A surface made largely of loops rich in threonine, serine, alanine and proline offers few large side chains to grip, so a binder must work with small apolar patches, hydroxyls and exposed backbone. This site on a DUF2190 family protein poses that problem to an antibody Fv.

Target: MKNSIQRGHSLAIIAAAAVESGQLVVAGRMVGVAGADADAGDRVEIHLEGVYELTKTPTQAWSVGALVYAVPATGVLTTAASGNVLVGVAVEATVNPSATGIVRLNGSFSPAAA

Starting design: VH: QVQLQESGPGLVKPSETLSLTCTVSGFSISLVDWHWVRQAPGKGLEWLGVIYHDGGTHYNTPFTSRLTISVDTSKNQFSLKLSSVTAADTAVYYCAREYQLGLGHWGQGTLVTVSS VL: EIVLTQSPDFQSVTPKEKVTITCRASQSVKGPFHWYQQKPDQSPKLLIKHATILDSGIPSRFSGSGSGTDFTLTINSLEAEDAATYYCQQDSDSPLTFGQGTKLEIK

In silico complex, binder last:
Amino acid sequence: MKNSIQRGHSLAIIAAAAVESGQLVVAGRMVGVAGADADAGDRVEIHLEGVYELTKTPTQAWSVGALVYAVPATGVLTTAASGNVLVGVAVEATVNPSATGIVRLNGSFSPAAA
Amino acid sequence: QVQLQESGPGLVKPSETLSLTCTVSGFSISLVDWHWVRQAPGKGLEWLGVIYHDGGTHYNTPFTSRLTISVDTSKNQFSLKLSSVTAADTAVYYCAREYQLGLGHWGQGTLVTVSS
Amino acid sequence: EIVLTQSPDFQSVTPKEKVTITCRASQSVKGPFHWYQQKPDQSPKLLIKHATILDSGIPSRFSGSGSGTDFTLTINSLEAEDAATYYCQQDSDSPLTFGQGTKLEIK
Repeated sequence: MKNSIQRGHSLAIIAAAAVESGQLVVAGRMVGVAGADADAGDRVEIHLEGVYELTKTPTQAWSVGALVYAVPATGVLTTAASGNVLVGVAVEATVNPSATGIVRLNGSFSPAAA
Repeated sequence: QVQLQESGPGLVKPSETLSLTCTVSGFSISLVDWHWVRQAPGKGLEWLGVIYHDGGTHYNTPFTSRLTISVDTSKNQFSLKLSSVTAADTAVYYCAREYQLGLGHWGQGTLVTVSS
Repeated sequence: EIVLTQSPDFQSVTPKEKVTITCRASQSVKGPFHWYQQKPDQSPKLLIKHATILDSGIPSRFSGSGSGTDFTLTINSLEAEDAATYYCQQDSDSPLTFGQGTKLEIK
């Protein structure tokens, strides 16, 4: 197709700050996992879909299917919606406390934070 | 703008139940998590508990047997009940909205005195 | 339970000076850590989120730093309106806890 650029399950973006491989990146209404380390100003591929183990706030127990959000400035995951960016759903339960959760990214644009 | 206002009796007798309501305006109470925090006169802040947007609760350990936090979505209010109060429960009580995992919006506080 | 210990408990300060308040955690803080300001007869106000991020409307003279067990709040040119009690707070391990507070007064 002459107007196809790429598949869209991942995107190259210019990193606004240094990122590490596997880090959740919030870029406006896009949310993705960085595929490599990058310095600020460098190009980095972010993966917008898939199931990832990501850092969560420790004092939450999650249920399977719970909506999962990220704190915009830190990328830390939470089931708390307030001021946070929707990223996907929990695919496994977690206990309180726990350091990480397993999230399926929604592969879509996040609505404005509540 | 989100605004929170605590209301309830300012005087409660020992052994009775302290009951407070937080009225929320400018925001739907069912969308986020809500906290209660208290401050004894001249003392620091003490977290009491949270009610999550899914209806679950979590209470600070000393209060697990005495504290109930509940929500009334039809009135856009959430409430605190603390049973079997003593003079040690005299404090200013604050309700707060969780925001980005912090307590971003607080009520003005209401003093509750436990006295005969 | 994570105990947060602030230092100093109290400090008398002069306007325009740099003020440093510390908060030490009894265990490594691996979750949210925040600073609050409480002026006399007022409710607490969120000041710094996630150790380093100024909340909306907070003057740039405030800054936060630290990780793990050692956290610092800095006021880089104290103004008279900054006389207040400052609290650190963690939610890395339940229950959510606050430091005991640091009271700043103007000389």

All structures and binding effects described here are computed, not measured. Numbering is sequential along each chain; binder residues are marked VH or VL, and unmarked residues belong to the target. Each design modifies the working design, the best so far.

With VH leucine 101 to aspartate and VL serine 92 to tyrosine applied, predicted binding is greatly reduced. VH Leu101 originally rests against Thr57, Val71 and Thr78, while VL Ser92 grazes Pro58 and Thr59. The variant cannot be placed reliably. Burying a carboxylate beside Val71 is a plausible cost, although neither substitution is tested alone.

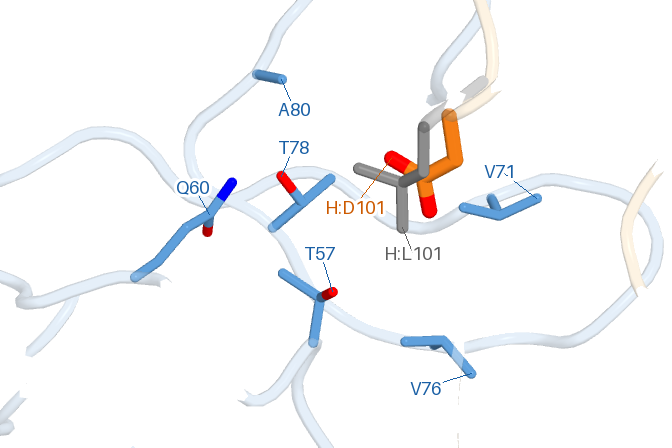
VH leucine 101 to aspartate is overlaid on the earlier pose, with the old side chain gray, the new one orange, and target residues including Thr57, Val71 and Thr78 blue. Each close-up shows one of several predicted models, with close polar atoms joined by dashes; the text goes by what most predictions agree on, which may be fewer bonds.

VH glutamate 98 to tyrosine is classified as strongly affinity-reducing in the prediction. The glutamate hydrogen-bonds to Ser82 through its backbone, and the variant has no dependable binding mode. Tyrosine has the same backbone groups, so that contact alone does not explain the loss.

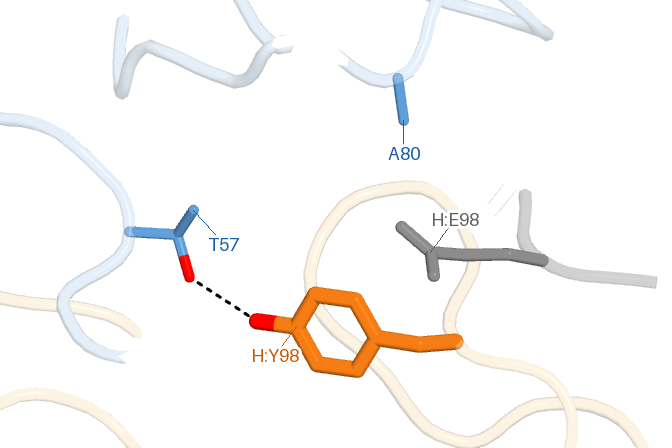
VH glutamate 98 to tyrosine is shown with Thr57 and Ala80.

For VH arginine 97 to lysine, VH tyrosine 99 to asparagine and VL lysine 30 to histidine, computed affinity falls far below that of the working design. VH Arg97 initially hydrogen-bonds to Ser82, VH Tyr99 covers Ser82 and Gly83, and VL Lys30 brushes Pro58. The new arrangement is uncertain, but the shorter VH side chains may leave the Ser82 loop unsupported.

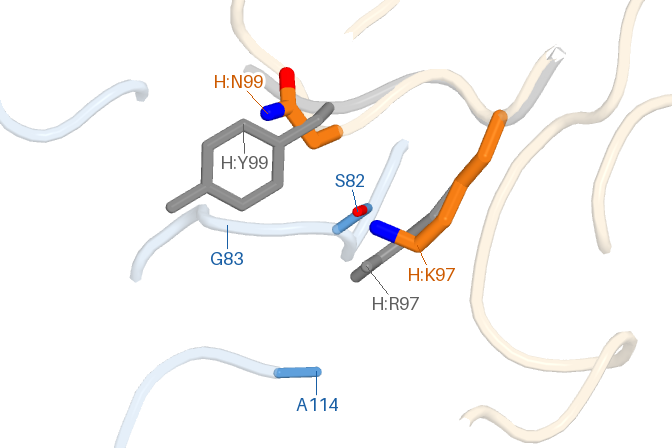
VH arginine 97 to lysine and tyrosine 99 to asparagine are overlaid on the earlier pose near Ser82 and Gly83.

With VH histidine 53 to threonine applied, binding is predicted to improve. The histidine's hydrogen bond to the Thr79 backbone disappears, threonine makes no persistent contact, and VH Tyr99 loses its contact with Ser82. These losses do not explain the gain, though a smaller residue may fit more easily. The substitution is carried forward.

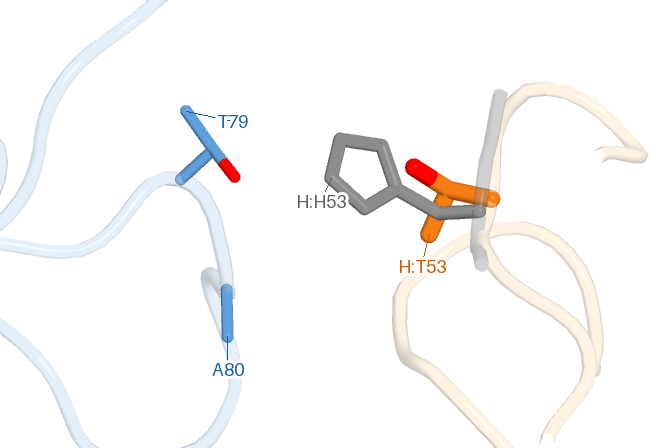
VH histidine 53 to threonine is shown with Thr79 and Ala80.

The design combining VH tyrosine 99 to threonine, VL serine 92 to methionine and VL serine 94 to tyrosine is predicted to be strongly affinity-reducing. It removes a ring from Gly83 and enlarges two serines that only skim Pro58, Thr59 and Asn96. No trustworthy complex emerges, so lost packing cannot be distinguished from crowding.

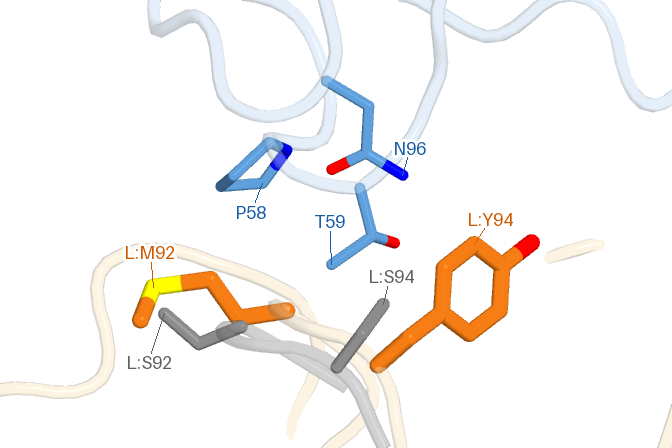
VL serine 92 to methionine and serine 94 to tyrosine are overlaid on the earlier pose near Pro58, Thr59 and Asn96.

For VL proline 32 to tyrosine with VL threonine 52 to serine, modelled affinity decreases sharply. VL Pro32 lightly touches Thr57 and Pro58, whereas VL Thr52 has no lasting contact. The variant's placement is unresolved, and the earlier contacts offer no clear cause.

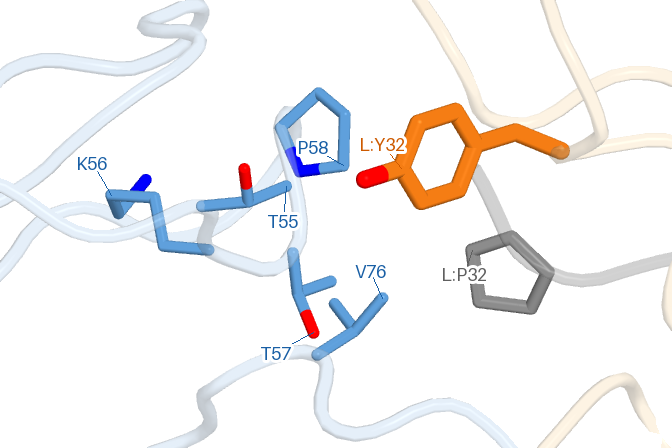
VL proline 32 to tyrosine is shown with Thr57, Pro58 and Val76.

With VL glycine 31 to isoleucine, VL proline 32 to tyrosine and VL histidine 50 to isoleucine applied, predicted binding is enhanced. VL Tyr32 now lies against Pro58 and Val76, VL Ile50 keeps the histidine's contact with Thr74 but not Val71, and VL Ile31 gives up a marginal contact with Pro58. The Fv shifts: VH Phe27 and VH Leu31 meet Ser82, and the VH Leu31 backbone bonds to that of Ala81. Ser82 meanwhile loses contact with VH Val32 and its bonds to the backbones of VH Glu98 and VH Gln100.

The tyrosine plausibly buries a small apolar patch, but its presence in the preceding design suggests that any benefit depends on its neighbours. All three substitutions join the working design.

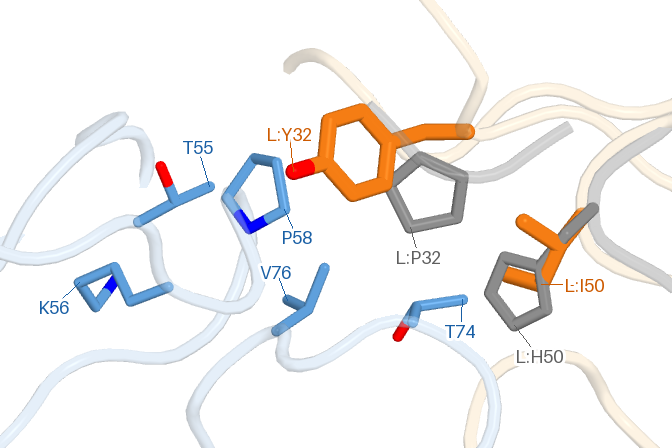
VL proline 32 to tyrosine and histidine 50 to isoleucine are shown with Pro58, Thr74 and Val76, the old binder overlaid on the new pose.

VH aspartate 54 to threonine with VL serine 94 to aspartate is computed to be strongly affinity-reducing. VH Asp54 hydrogen-bonds to Ser63, and VL Ser94 borders Thr59, Asn96 and Pro97. With no reliable structure for the variant, losing that bond and desolvating a new charge both remain possible causes.

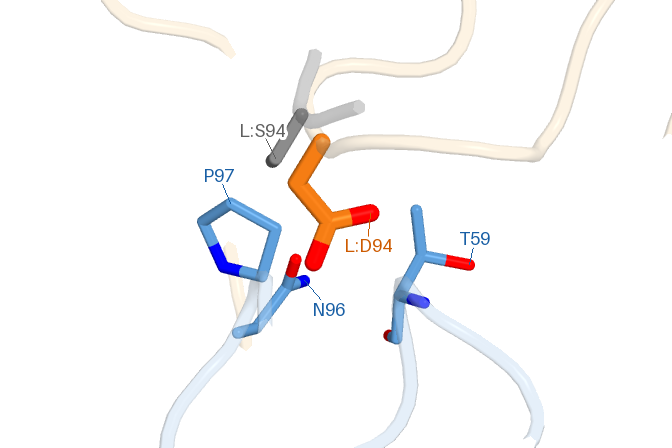
VL serine 94 to aspartate is overlaid on the earlier pose near Thr59, Asn96 and Pro97.

For VH valine 32 to asparagine, VH histidine 58 to asparagine and VL serine 92 to phenylalanine, predicted affinity roughly matches the working design. The phenylalanine makes firmer contact with Pro58, while the asparagines loosen the contacts with Ala80 and Asn96, respectively. Elsewhere, VH Leu31 gains a backbone bond to Ser82 and VH Asp54 loses its bond to Ser63. Gains and losses appear to cancel, and the substitutions are not retained.

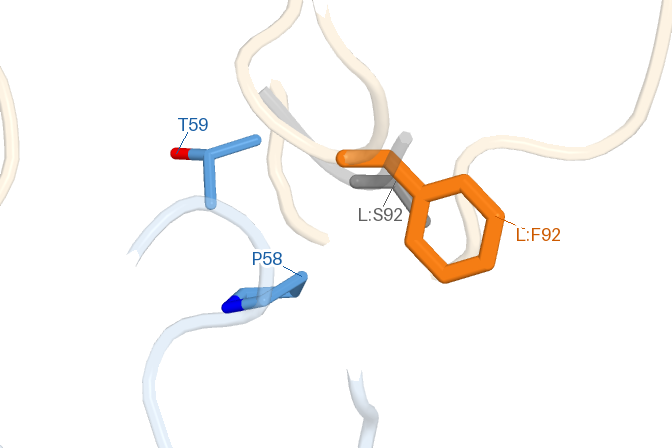
VL serine 92 to phenylalanine is shown with Pro58 and Thr59.

With VH glutamine 100 to leucine applied, binding is expected to be much weaker. Glutamine both rests on Val71 and hydrogen-bonds to the Gly83 backbone. The leucine variant finds no convincing orientation, suggesting that apolar bulk cannot replace the amide.

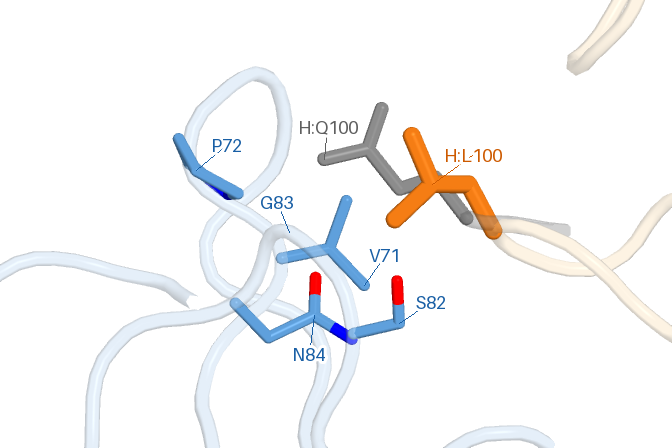
VH glutamine 100 to leucine is shown with Val71 and Gly83.

VH glutamine 100 to methionine, VL aspartate 91 to histidine and VL leucine 96 to tyrosine together rank as strongly affinity-reducing in the prediction. The methionine side chain likewise cannot donate a bond to Gly83. The new rings may also crowd Thr59, which VL Leu96 contacts and VL Asp91 grazes, but the geometry is too uncertain to tell.

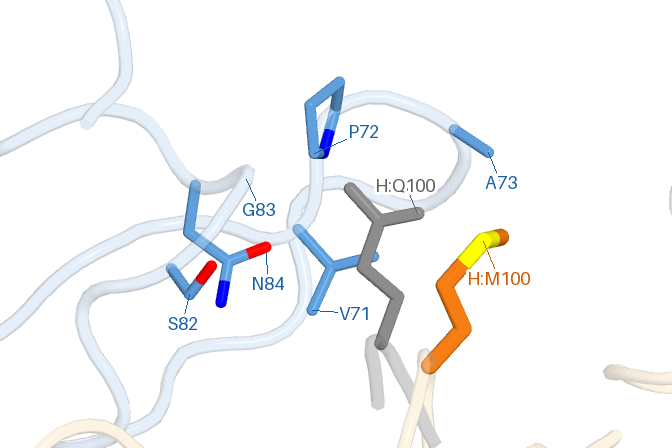
VH glutamine 100 to methionine is overlaid on the earlier pose near Val71 and Gly83.

For VH leucine 31 to methionine, VH tyrosine 52 to isoleucine and VL isoleucine 50 to glutamine, computed affinity drops steeply. VH Tyr52 lies along Gln60 and Ala61 and hydrogen-bonds to Asn96 and the Thr59 backbone, while VH Leu31 meets Ala81 and Ser82, and VL Ile50 meets Thr74. Disturbing these separate patches together may be why no well-defined complex results.

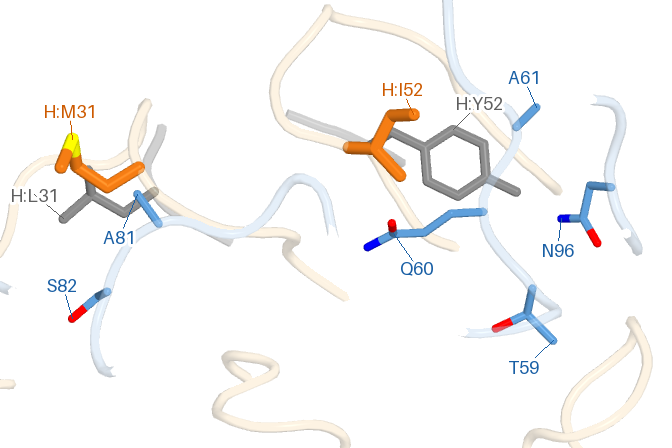
VH leucine 31 to methionine and tyrosine 52 to isoleucine are shown with Gln60, Ala81, Ser82 and Asn96.

With VH tyrosine 52 to methionine, VL aspartate 93 to leucine and VL leucine 96 to isoleucine applied, predicted binding is greatly reduced. Of the tyrosine's partners, methionine keeps only Gln60. VL Ile96 disengages from Thr59, and VH Asp54 from Ser63. Closer contact between VL Leu93 and Pro97 apparently fails to compensate.

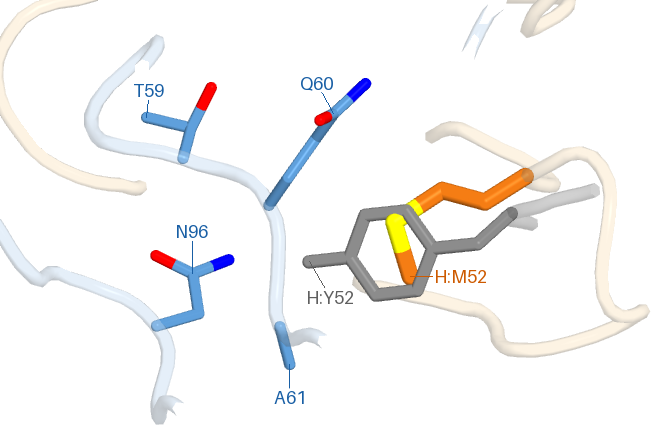
VH tyrosine 52 to methionine is shown with Thr59, Gln60, Ala61 and Asn96.

VH tyrosine 52 to phenylalanine with VL isoleucine 50 to histidine is modelled as strongly affinity-reducing. The design removes the hydroxyl available to Thr59 and Asn96 and returns an imidazole to the position facing Thr74. Its binding mode is undetermined; histidine may no longer suit the shifted interface.

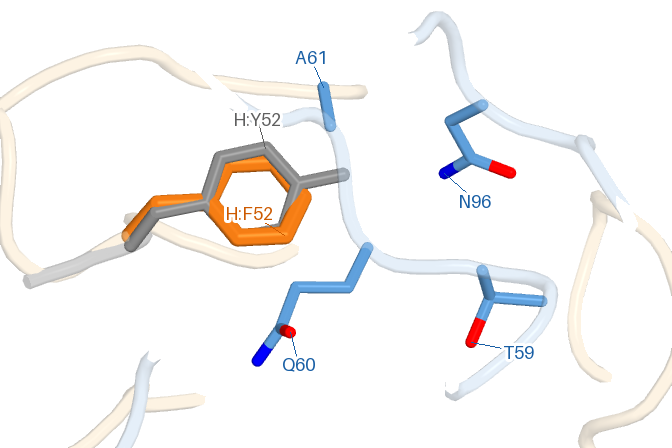
VH tyrosine 52 to phenylalanine is overlaid on the earlier pose near Thr59, Gln60 and Asn96.

For VH valine 32 to aspartate with VH tyrosine 52 to phenylalanine, predicted affinity increases over the working design. VH Asp32 trades the valine's contact with Ala80 for a hydrogen bond to Ser82, whose hydroxyl is a natural partner for a carboxylate. VH Phe52 stays against Gln60 without the tyrosine's hydrogen bonds. VH Arg97 bonds to Ser82 and the VL Asp91 backbone to Thr59, while contacts with Ser63 and Asn96 lapse. The tyrosine hydroxyl thus appears dispensable in this combination, and both substitutions are carried forward.

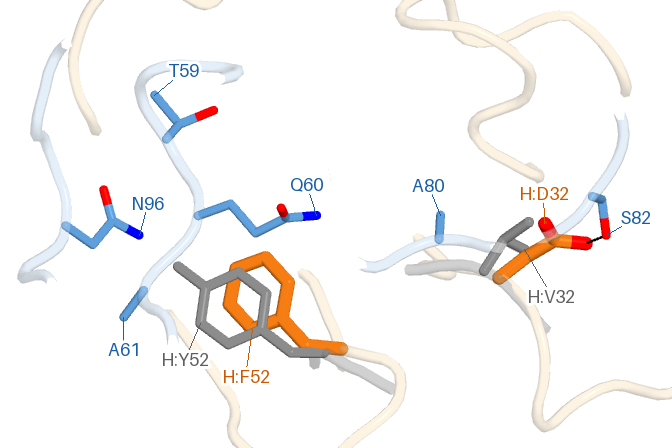
VH valine 32 to aspartate and tyrosine 52 to phenylalanine are shown with Gln60, Ala80 and Ser82.

With VH aspartate 32 to histidine and VH tyrosine 99 to serine applied, binding is predicted to weaken greatly. Histidine replaces the aspartate's bond with packing against Ala80 and Ser82 and bonds to the Ala81 and Ser82 backbones. However, serine abandons the tyrosine's contacts with Ser82 and Gly83, VH Arg97 releases Ser82, and VH Gln100 leaves Val71. These CDR-H3 losses seem to outweigh the gains, including renewed contacts with Ala61, Ser63 and Asn96.

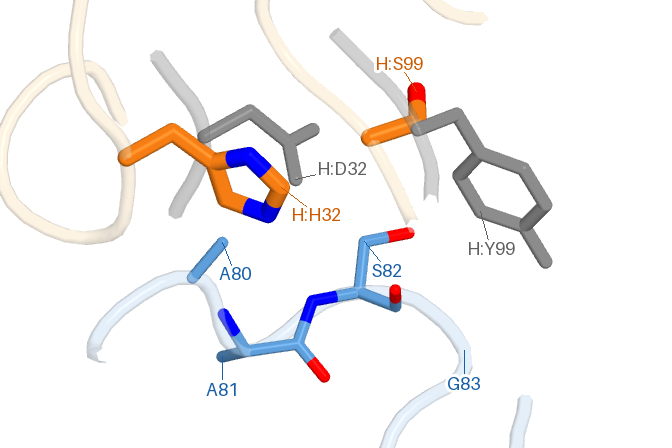
VH aspartate 32 to histidine and tyrosine 99 to serine are shown with Ala80, Ala81, Ser82 and Gly83.

The best design overall carries VH Asp32, Phe52 and Thr53 with VL Ile31, Tyr32 and Ile50. It is predicted to bind far better than the start, and its interface is modelled with confidence.

Final design: VH: QVQLQESGPGLVKPSETLSLTCTVSGFSISLDDWHWVRQAPGKGLEWLGVIFTDGGTHYNTPFTSRLTISVDTSKNQFSLKLSSVTAADTAVYYCAREYQLGLGHWGQGTLVTVSS VL: EIVLTQSPDFQSVTPKEKVTITCRASQSVKIYFHWYQQKPDQSPKLLIKIATILDSGIPSRFSGSGSGTDFTLTINSLEAEDAATYYCQQDSDSPLTFGQGTKLEIK

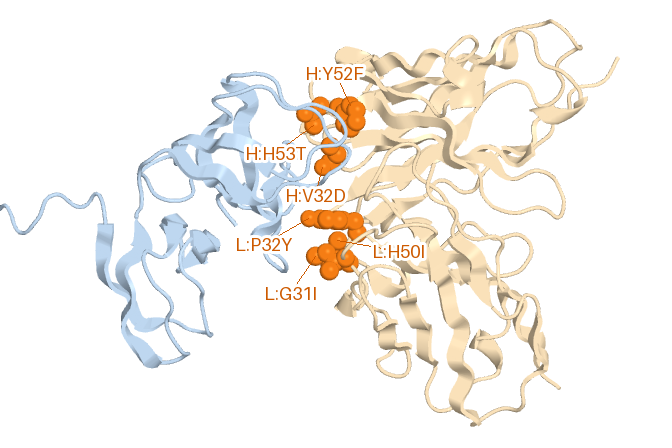
The final complex is shown with the target pale blue, the binder pale orange, and side chains that differ from the start as orange spheres.

For this target, the predictions favor polar partners around the Ala81–Gly83 loop: VH Asp32 and VH Arg97 for Ser82, the VH Gln100 amide for Gly83, and the VH Leu31 backbone for Ala81, with aromatic cover from VH Phe27 and VH Tyr99. They favor apolar packing across Pro58, Val71, Thr74 and Val76, supplied by VH Leu101, VL Tyr32 and VL Ile50, the latter two in the company of VL Ile31. Gln60 is served by a ring at VH 52 and a hydrogen bond from VH Asp33, and Thr59 by VL Leu96 and the VL Asp91 backbone. Threonine is preferred to histidine at VH 53.

The predictions argue directly against tyrosine at VH 98 and leucine at VH 100. With less certainty, because the substitutions come in combinations, they also disfavor aspartate at VH 101, small residues at VH 99 and non-aromatic residues at VH 52.